The target is an adhesin from Erwinia.

Target sequence: MIRKIVAFALMATTLSPALAALQCGPFKLEPRQDGTIFVNGIKPEKQTMTYSGKKGDSKNVAYHLLVKNSKAPGMLSLDHIYHNGTATLKAEIVRTSSSQIKLTGYYDCEKVD

Starting antibody Fv, with its heavy (HC) and light (LC) chains each numbered sequentially: VH: EVQLQQSGPVLVKPGASVKISCKASGYTDTVYTIHWVRQSNGKSLEWIGRIFFAEGYTSYKHNFKDKASLTVDKSSSTAYMELHSLTSEDSAVYYCARLSSGYWGQGTTLTVSS VL: QAVVTQESALTTSPGETVTLTCRSSTGAVFLLLSYNWVQEKPDHLFTGLIAGEANRVPGVPARFSGSLIGDKAALTITGAQTEDEAIYFCALQDNFRYVFGGGTKLTVL

In silico complex, binder last:
């Protein structure tokens, strides 16, 4: 009974590993089966995708994510960019007033299994 | 198992150039960056630069911009670092690494001696 | 320009919990900076342990964990083992660049 439940739960929770996790500086990006990209375990509040090349070219796309900041109050704007198969991340702290300093970070992404 | 295999130790005279190889095996994807780090006198680690394996795009620490040239050969899964105009201060162990996934090469000892 | 500071040496015993710390001279941190931890064993055997302050590299034993404590990055070994005797480097990632600390020699007696 217990082992049947564990095996059944494991099959129910298996996600496609085709889009394995990426580490991009301080951010771990984990795609889920429905295409949602979790950031350090947090579901983004918004996620969009654009093609920078011809439509359908998955090697030249950008994912635009809005996610809660885990280190301070507020939001992070993330641009996860594929350029000819090279993956990078641009992170920017979303300003809520003109007196806040614009803070941007740039990171390489690397597949981690 | 992912492995980074580096070329063997090198002894050269001042003013020479050397090319160190870093062959990657045990995986099929190209979504990673090869970093180069040197260790002088056994304790200090110094980051030199990095190269995207898929595109060959590079970045260098400022003081290595004219010292090091990073390249990749995708057909052989090999990254290279060329070091120019060597002096005795360049004697160190040089490592290639995938820093985010934690794989390091075994190191290449470079000795620059007259 | 940043200087990364670590304890030079720590001693622990098998079964004990030990925490190594890492601090940047640029201080304040943290929002877009990242700390990695790397282990050096004899004969120049380097292995990554932690990426992004807290993300354990696949295959690293669960007794290794990373965190932020105040203005410091921390590597905690819960239930240290004799094979954990090694030098531990902290690496600060700032954008595409890395700065390494001087390393902490951990002795397990």
């Amino acid at each position: 009974m217990i082992r049947k439940i564990v095996a059944f739960a494991l099959m129910a929770t298996t996600l496609s590993p085709a889009l394995a996790a990426l580490q991009c500086g301080p951010f771990k990006l984990e795609p889920r089966q429905d295409g949602t990209i979790f950031v350090n375990g947090i579901k983004p509040e918004k996620q969009t995708m654009t093609y920078s090349g011809k439509k359908g070219d998955s090697k030249n796309v950008a994912y635009h994510l809005l996610v809660k900041n885990s280190k301070a109050p507020g939001m992070l704007s993330l641009d996860h960019i594929y350029h000819n198969g090279t993956a990078t991340l641009k992170a920017e702290i979303v300003r809520t007033s003109s007196s806040q300093i614009k803070l941007t970070g740039y990171y390489d992404c690397e597949k981690v299994d | 198992e992912v492995q980074l295999q580096q070329s063997g130790p090198v002894l050269v005279k001042p003013g020479a150039s050397v090319k160190i190889s870093c062959k990657a095996s045990g995986y099929t994807d190209t979504v990673y960056t090869i970093h180069w780090v040197r260790q002088s006198n056994g304790k200090s680690l110094e980051w030199i630069g990095r190269i995207f394996f898929a595109e060959g795009y590079t970045s260098y620490k400022h003081n290595f911009k004219d010292k090091a040239s990073l390249t990749v050969d995708k057909s052989s899964s090999t990254a290279y670092m060329e070091l120019h105009s060597l002096t005795s201060e360049d004697s160190a162990v040089y490592y290639c690494a995938r820093l985010s996934s934690g794989y390091w090469g075994q190191g290449t000892t470079l000795t620059v001696s007259s | 320009q940043a200087v990364v500071t670590q304890e030079s040496a720590l001693t622990t015993s098998p079964g004990e919990t030990v925490t190594l710390t890492c601090r940047s001279s640029t201080g304040a941190v943290f929002l877009l900076l990242s700390y990695n931890w790397v282990q050096e064993k004899p004969d120049h055997l380097f292995t990554g342990l932690i990426a992004g302050e807290a993300n354990r590299v696949p295959g690293v034993p669960a007794r290794f964990s990373g965190s932020l404590i105040g203005d410091k990055a921390a590597l905690t070994i819960t239930g240290a083992q004799t094979e954990d005797e090694a030098i531990y480097f902290c690496a600060l990632q700032d954008n595409f660049r890395y700065v390494f600390g001087g390393g902490t020699k951990l002795t397990v007696l």

All structures and binding outcomes described here come from computation, not measurement.

The first variant carries HC Ser101→Asp, replacing a serine that hydrogen-bonds to target Glu110. It ranks far worse than the starting design. The aspartate puts a negative charge beside Glu110, probably turning a favorable contact into repulsion, and the backbone hydrogen bond between HC Val31 and target Lys111 is also lost.

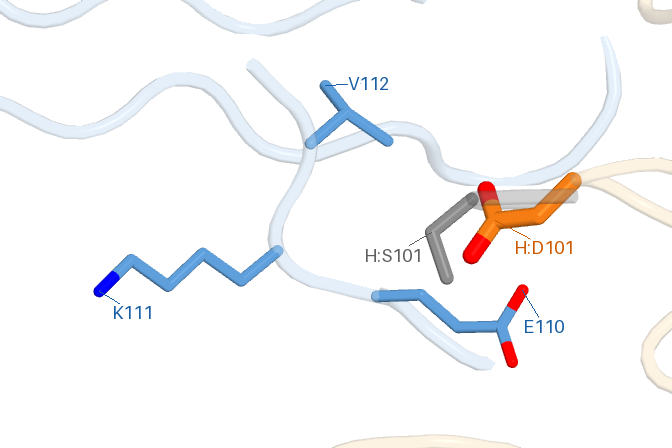
HC Ser101→Asp near target Glu110, Lys111 and Val112, with the old side chain gray, the new one orange and target residues blue. In every panel, a dashed line is a polar contact in that particular model; the text follows the consensus of the predictions, so the two can differ.

The next variant combines HC Val31→Gln, HC Arg50→Asn and LC Ser34→Ile. The original residues provide, respectively, a backbone hydrogen bond to target Lys111, a salt bridge to Asp108, and packing against Gly25 and Pro26. The calculation strongly disfavors the combination. No reliable binding geometry emerges, so the missing salt bridge is only one possible cause.

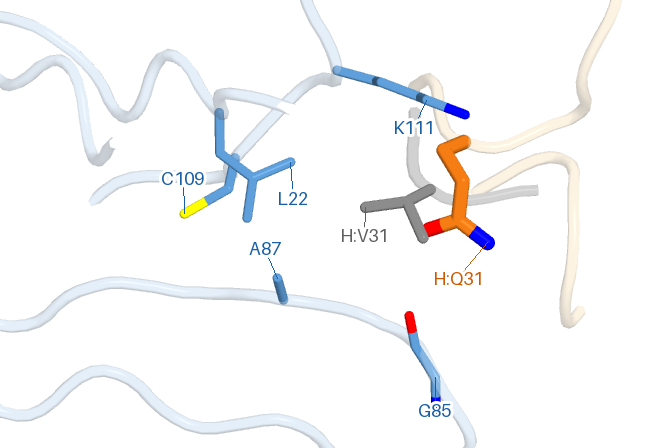
HC Val31→Gln with target Leu22, Gly85, Ala87, Cys109 and Lys111.

HC Thr33→Ser and HC Arg98→Glu come together. The threonine hydrogen-bonds to target Asp108, while the arginine pairs with target Glu110 and bonds to the Lys111 backbone. Predicted affinity decreases sharply. The complex cannot be modelled with confidence, although reversing a charge opposite Glu110 is a plausible liability.

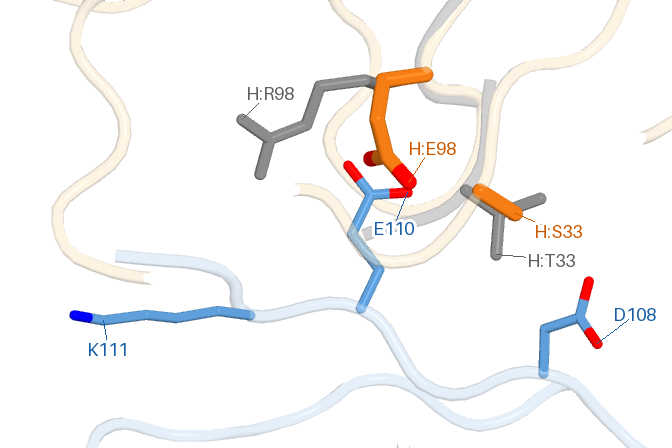
HC Arg98→Glu and Thr33→Ser, laid onto the earlier pose, with target Asp108, Glu110 and Lys111.

HC Phe52→Gly removes a ring that rests against target Thr86, Thr88 and Asp108. The ranking is about the same, and the change is not kept. Glycine makes no lasting contact, which suggests that the ring is dispensable or that gains elsewhere, including a backbone hydrogen bond from HC Thr33 to target Glu110, compensate.

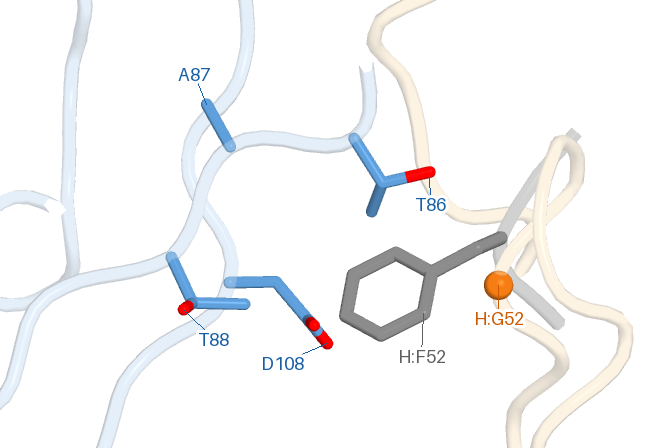
HC Phe52→Gly with target Thr86, Ala87, Thr88 and Asp108.

HC Tyr32→Thr, HC Arg50→Asp and LC Ala51→Tyr alter residues that touch target Glu110, Asp108 and Gln23, respectively. Together they are predicted to diminish binding greatly. The new tyrosine reaches target Val112 as well as Gln23, but the threonine only grazes Glu110, and the aspartate sits close to Asp108. Exchanging a salt bridge for like charges probably contributes to the decline.

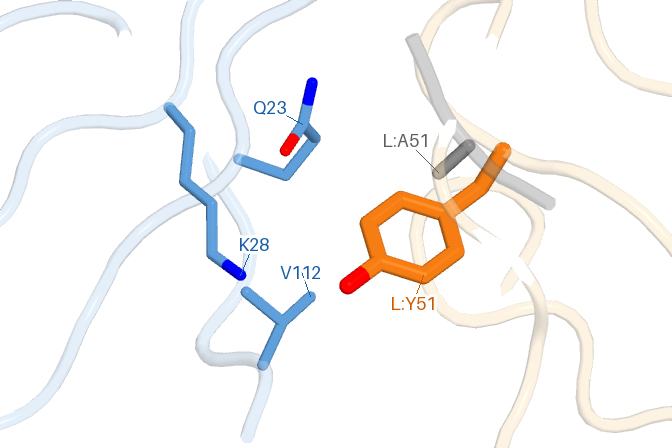
LC Ala51→Tyr with target Gln23, Lys28 and Val112.

LC Leu32→Phe enlarges a residue that lies against target Leu103 and Thr104 and bonds through its backbone to Tyr107. Predicted affinity is essentially unchanged, and leucine stays. The ring preserves these contacts and spreads across a largely hydrophobic target patch including Phe27, Leu76, Ala91 and Ile93. LC Leu31 loses its own contact with Ile93, so some packing may simply be redistributed.

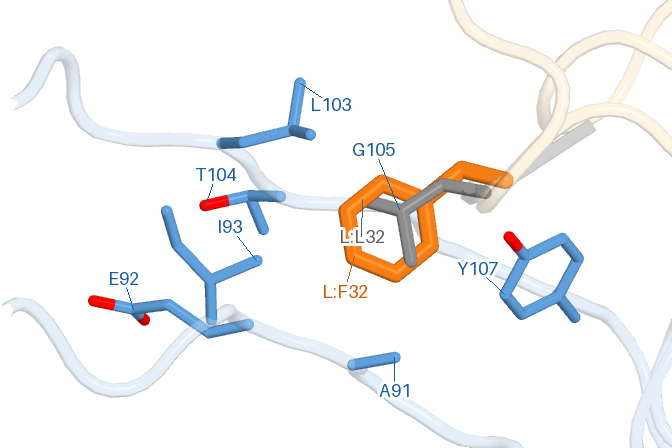
LC Leu32→Phe with target Ala91, Ile93, Leu103, Thr104 and Tyr107.

HC Arg50→Asn is then paired with LC Ser34→Asp, changing the partner of target Asp108 and the serine against target Gly25 and Pro26. This variant ranks far worse. The aspartate retains the serine's packing and adds target Tyr107, whereas the asparagine has no stable contact. Loss of the salt bridge is a likely cause, shared with the earlier HC Arg50 replacements, though none isolates it.

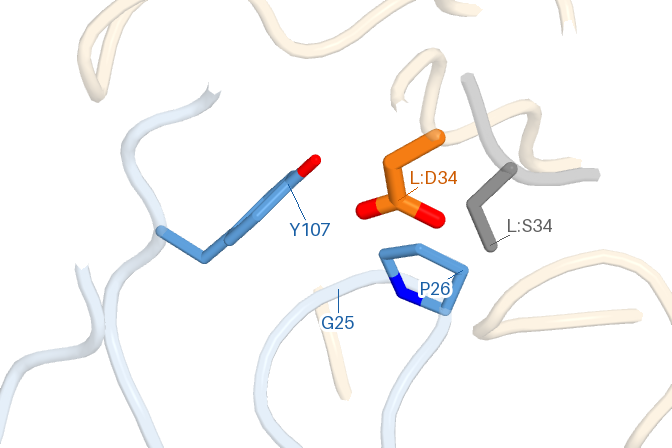
LC Ser34→Asp with target Gly25, Pro26 and Tyr107.

HC Ala54→Ile adds bulk where alanine only brushes target Asn84, Gly85 and Thr86. The calculation shows no clear preference, so the starting sequence remains the working design. Isoleucine likewise just skims Asn84 and Thr86, apparently burying little additional surface.

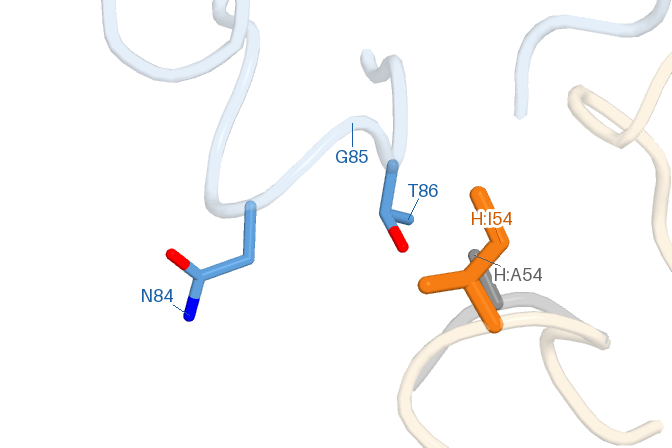
HC Ala54→Ile with target Asn84, Gly85 and Thr86.

HC Val31→Asp replaces the residue whose backbone pairs with that of target Lys111. The change is predicted to boost binding and enters the working design. Aspartate gives up that bond and lies against target Thr86, while HC Glu55 loses its Thr86 contact and its hydrogen bond to target Asn84. These contacts do not readily explain the gain.

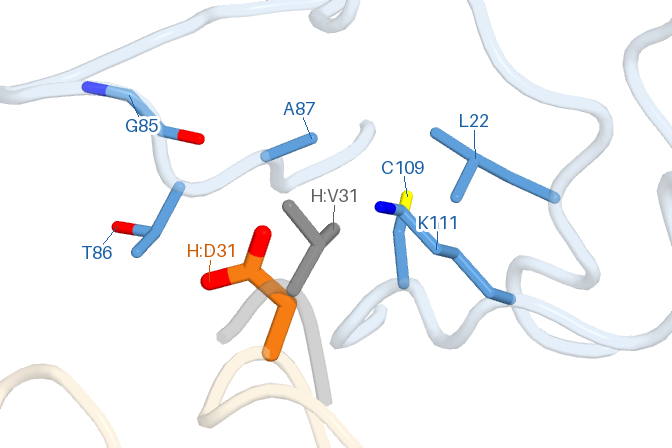
HC Val31→Asp with target Gly85, Thr86, Ala87 and Lys111.

LC Asn55→Leu changes a residue that, in the working design, rests against target Lys28. Predicted affinity decreases, and asparagine is retained. Leucine contacts target Val112 instead, and HC Arg98 loses its packing against target Glu110. A polar amide may suit the surroundings of Lys28 better than a hydrocarbon side chain does.

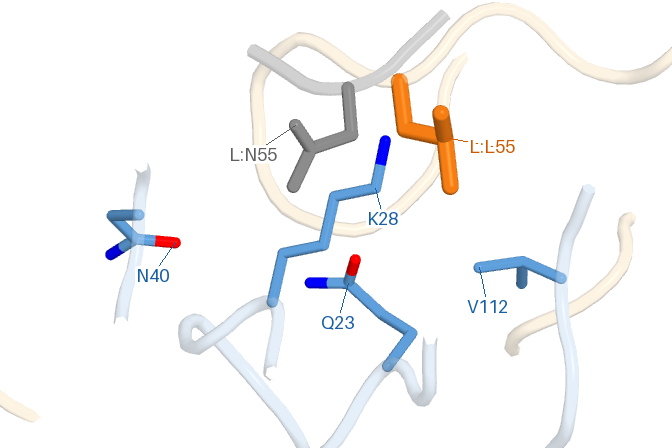
LC Asn55→Leu with target Gln23, Lys28, Asn40 and Val112.

LC Val29→Pro and LC Glu53→Asn replace a valine with no consistent target contact and a glutamate that forms a salt bridge with target Lys71. The pair is favored by the calculation, and both are carried forward. Proline packs against target Ile93 and Leu103, while asparagine lightly touches Pro26. Nearby, LC Phe30 and Leu31 gain contacts, although LC Leu32 loses its bond to target Tyr107. Better hydrophobic seating of this loop may outweigh the lost salt bridge, but the two changes are not separated.

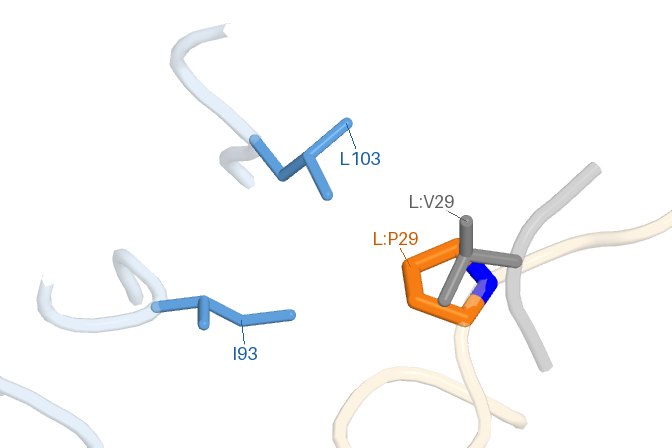
LC Val29→Pro with target Ile93 and Leu103.

Another variant combines HC Thr33→Asn, LC Leu31→Val and LC Phe96→Arg. The threonine hydrogen-bonds to target Asp108, the leucine touches target Asn69, Gly74, Leu76 and Ile93, and the phenylalanine lies along target Tyr106 to Asp108. Predicted affinity increases, and this becomes the working design.

HC Asn33 and nearby HC His35 now hydrogen-bond to target Glu110. LC Val31 keeps most of the leucine's contacts and adds target Phe27 and Lys71. LC Arg96 preserves the ring's packing while adding hydrogen bonds to Tyr106 and a salt bridge to Asp108. Closer polar matching of the target's acidic residues is a reasonable explanation, though no single change can be credited.

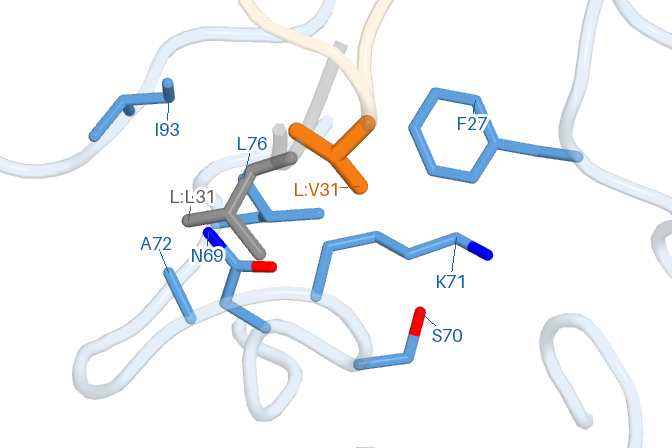
LC Leu31→Val with target Phe27, Asn69, Lys71, Leu76 and Ile93.

HC Asn33→Ile, HC Phe52→Leu and HC Ser100→Asp follow. The asparagine and serine both contact target Glu110, and the phenylalanine covers target Gly85 and Thr86. The set is strongly disfavored and is dropped. The binder shifts, none of the new residues holds a contact, and the salt bridge from HC Asp29 to target Lys111 disappears. Removing a hydrogen-bond donor while adding an acid near Glu110 may drive the displacement.

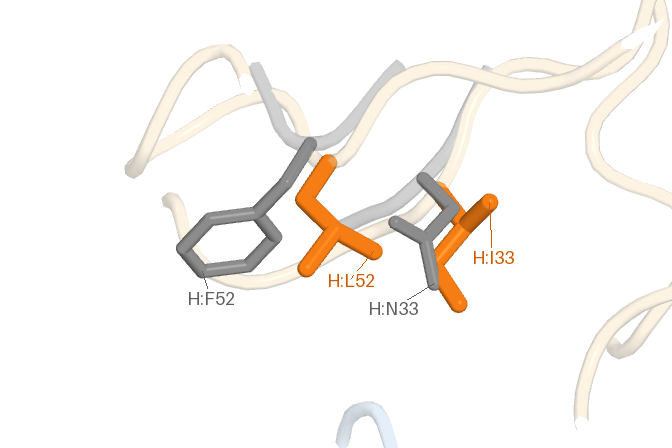
HC Phe52→Leu and Asn33→Ile, with the old binder laid onto the new pose and no target residue close enough to draw.

LC Asn95→Tyr replaces a residue now in only marginal contact with target Tyr106. The variant ranks level with the working design and is not adopted. Tyrosine packs against target Tyr106 and Tyr107 and forms a backbone hydrogen bond with Asp108. LC Arg96, however, loses its hydrogen bonds to Tyr106, so gains and losses may cancel.

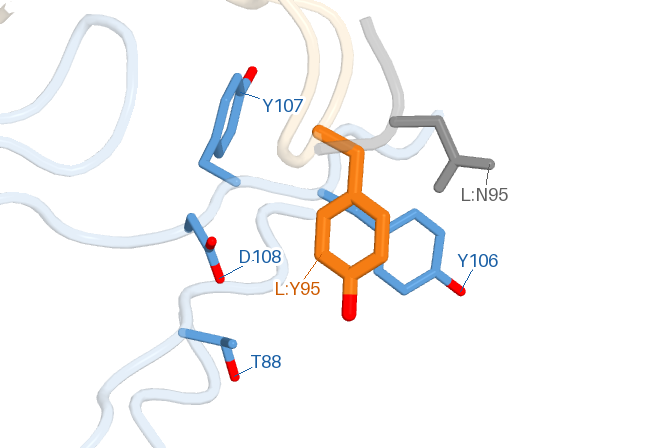
LC Asn95→Tyr with target Thr88, Tyr106, Tyr107 and Asp108.

HC Arg50→Lys, HC Ser100→Gly and LC Arg96→Glu alter both arginines paired with target Asp108, along with a serine against target Glu110. Predicted binding is about the same, and the working design stands. Lysine maintains a salt bridge to Asp108, glycine makes only glancing contacts, and glutamate keeps just the packing against Asp108. The retained positive charge and a new hydrogen bond from HC Asn33 to Asp108 may explain why an acid is tolerated at LC 96.

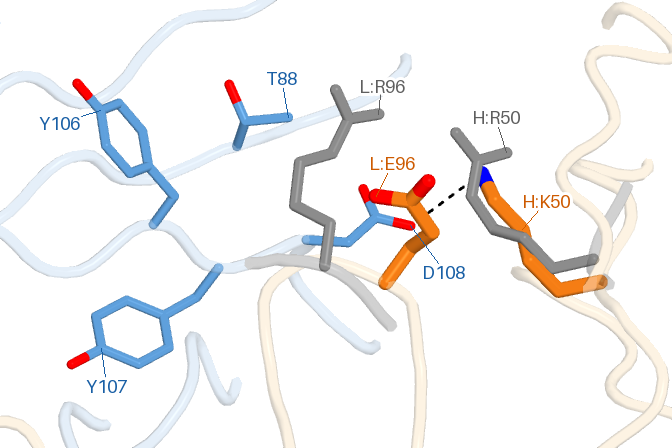
LC Arg96→Glu and HC Arg50→Lys with target Thr88, Tyr106, Tyr107 and Asp108.

LC Gln93→Trp replaces a glutamine that lies against target Tyr107 and hydrogen-bonds to the Asp108 backbone. The change is predicted to diminish binding and is not kept. Tryptophan still touches Tyr107 but bonds to the target's Tyr106 backbone instead. LC Asn95 gains hydrogen bonds to the target backbone, while LC Arg96 loses its hold on Tyr106, suggesting that the bulky ring rearranges the loop at a net cost.

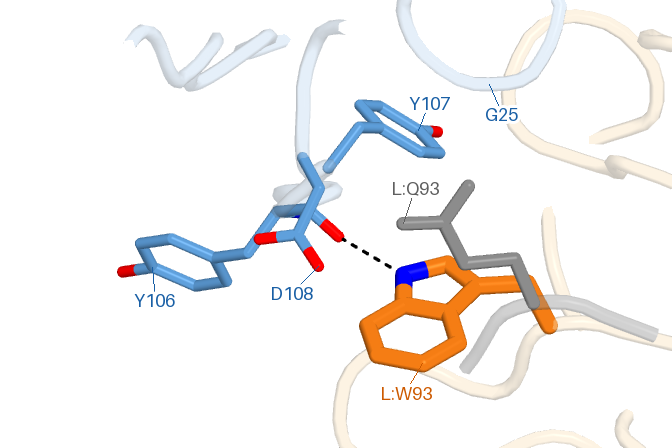
LC Gln93→Trp with target Gly25, Tyr106, Tyr107 and Asp108.

The best design overall carries HC Val31→Asp and Thr33→Asn with LC Val29→Pro, Leu31→Val, Glu53→Asn and Phe96→Arg. It ranks far better than the start, and its interface is predicted with confidence.

Final sequence: VH: EVQLQQSGPVLVKPGASVKISCKASGYTDTDYNIHWVRQSNGKSLEWIGRIFFAEGYTSYKHNFKDKASLTVDKSSSTAYMELHSLTSEDSAVYYCARLSSGYWGQGTTLTVSS VL: QAVVTQESALTTSPGETVTLTCRSSTGAPFVLLSYNWVQEKPDHLFTGLIAGNANRVPGVPARFSGSLIGDKAALTITGAQTEDEAIYFCALQDNRRYVFGGGTKLTVL

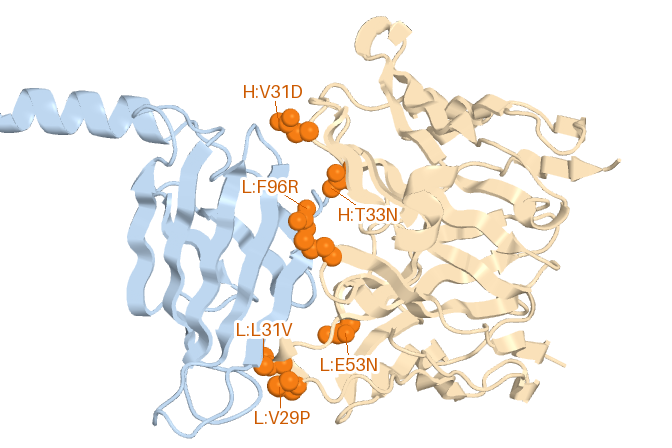
The final complex, with the target pale blue, the binder pale orange and side chains that differ from the start as orange spheres.

Against this target, the predictions favor positive charges and hydrogen-bond donors facing the acidic residues Asp108 and Glu110. Target Asp108 is best served by a basic residue at HC 50, either arginine or, in one combination, lysine. Arginine at LC 96 adds another salt bridge but appears replaceable. Target Glu110 is met by the polar side chains of HC Asn33, His35 and Ser100, while target Lys111 pairs with HC Asp29 and bonds through its backbone to HC Ser101.

The predictions also favor nonpolar residues at LC 29, 31 and 32, here proline, valine and leucine, over the target patch formed by Phe27, Leu76, Ile93 and Leu103. Aspartate is preferred to valine at HC 31, asparagine to leucine at LC 55, and glutamine to tryptophan at LC 93.

The clearest thing to avoid is an acid at HC 101. Acids at HC 50, 98 and 100, and asparagine at HC 50, also appear only in strongly disfavored variants, though always alongside other changes. Extra bulk at HC 54, LC 32 or LC 95 brings no predicted benefit, even where it adds contacts.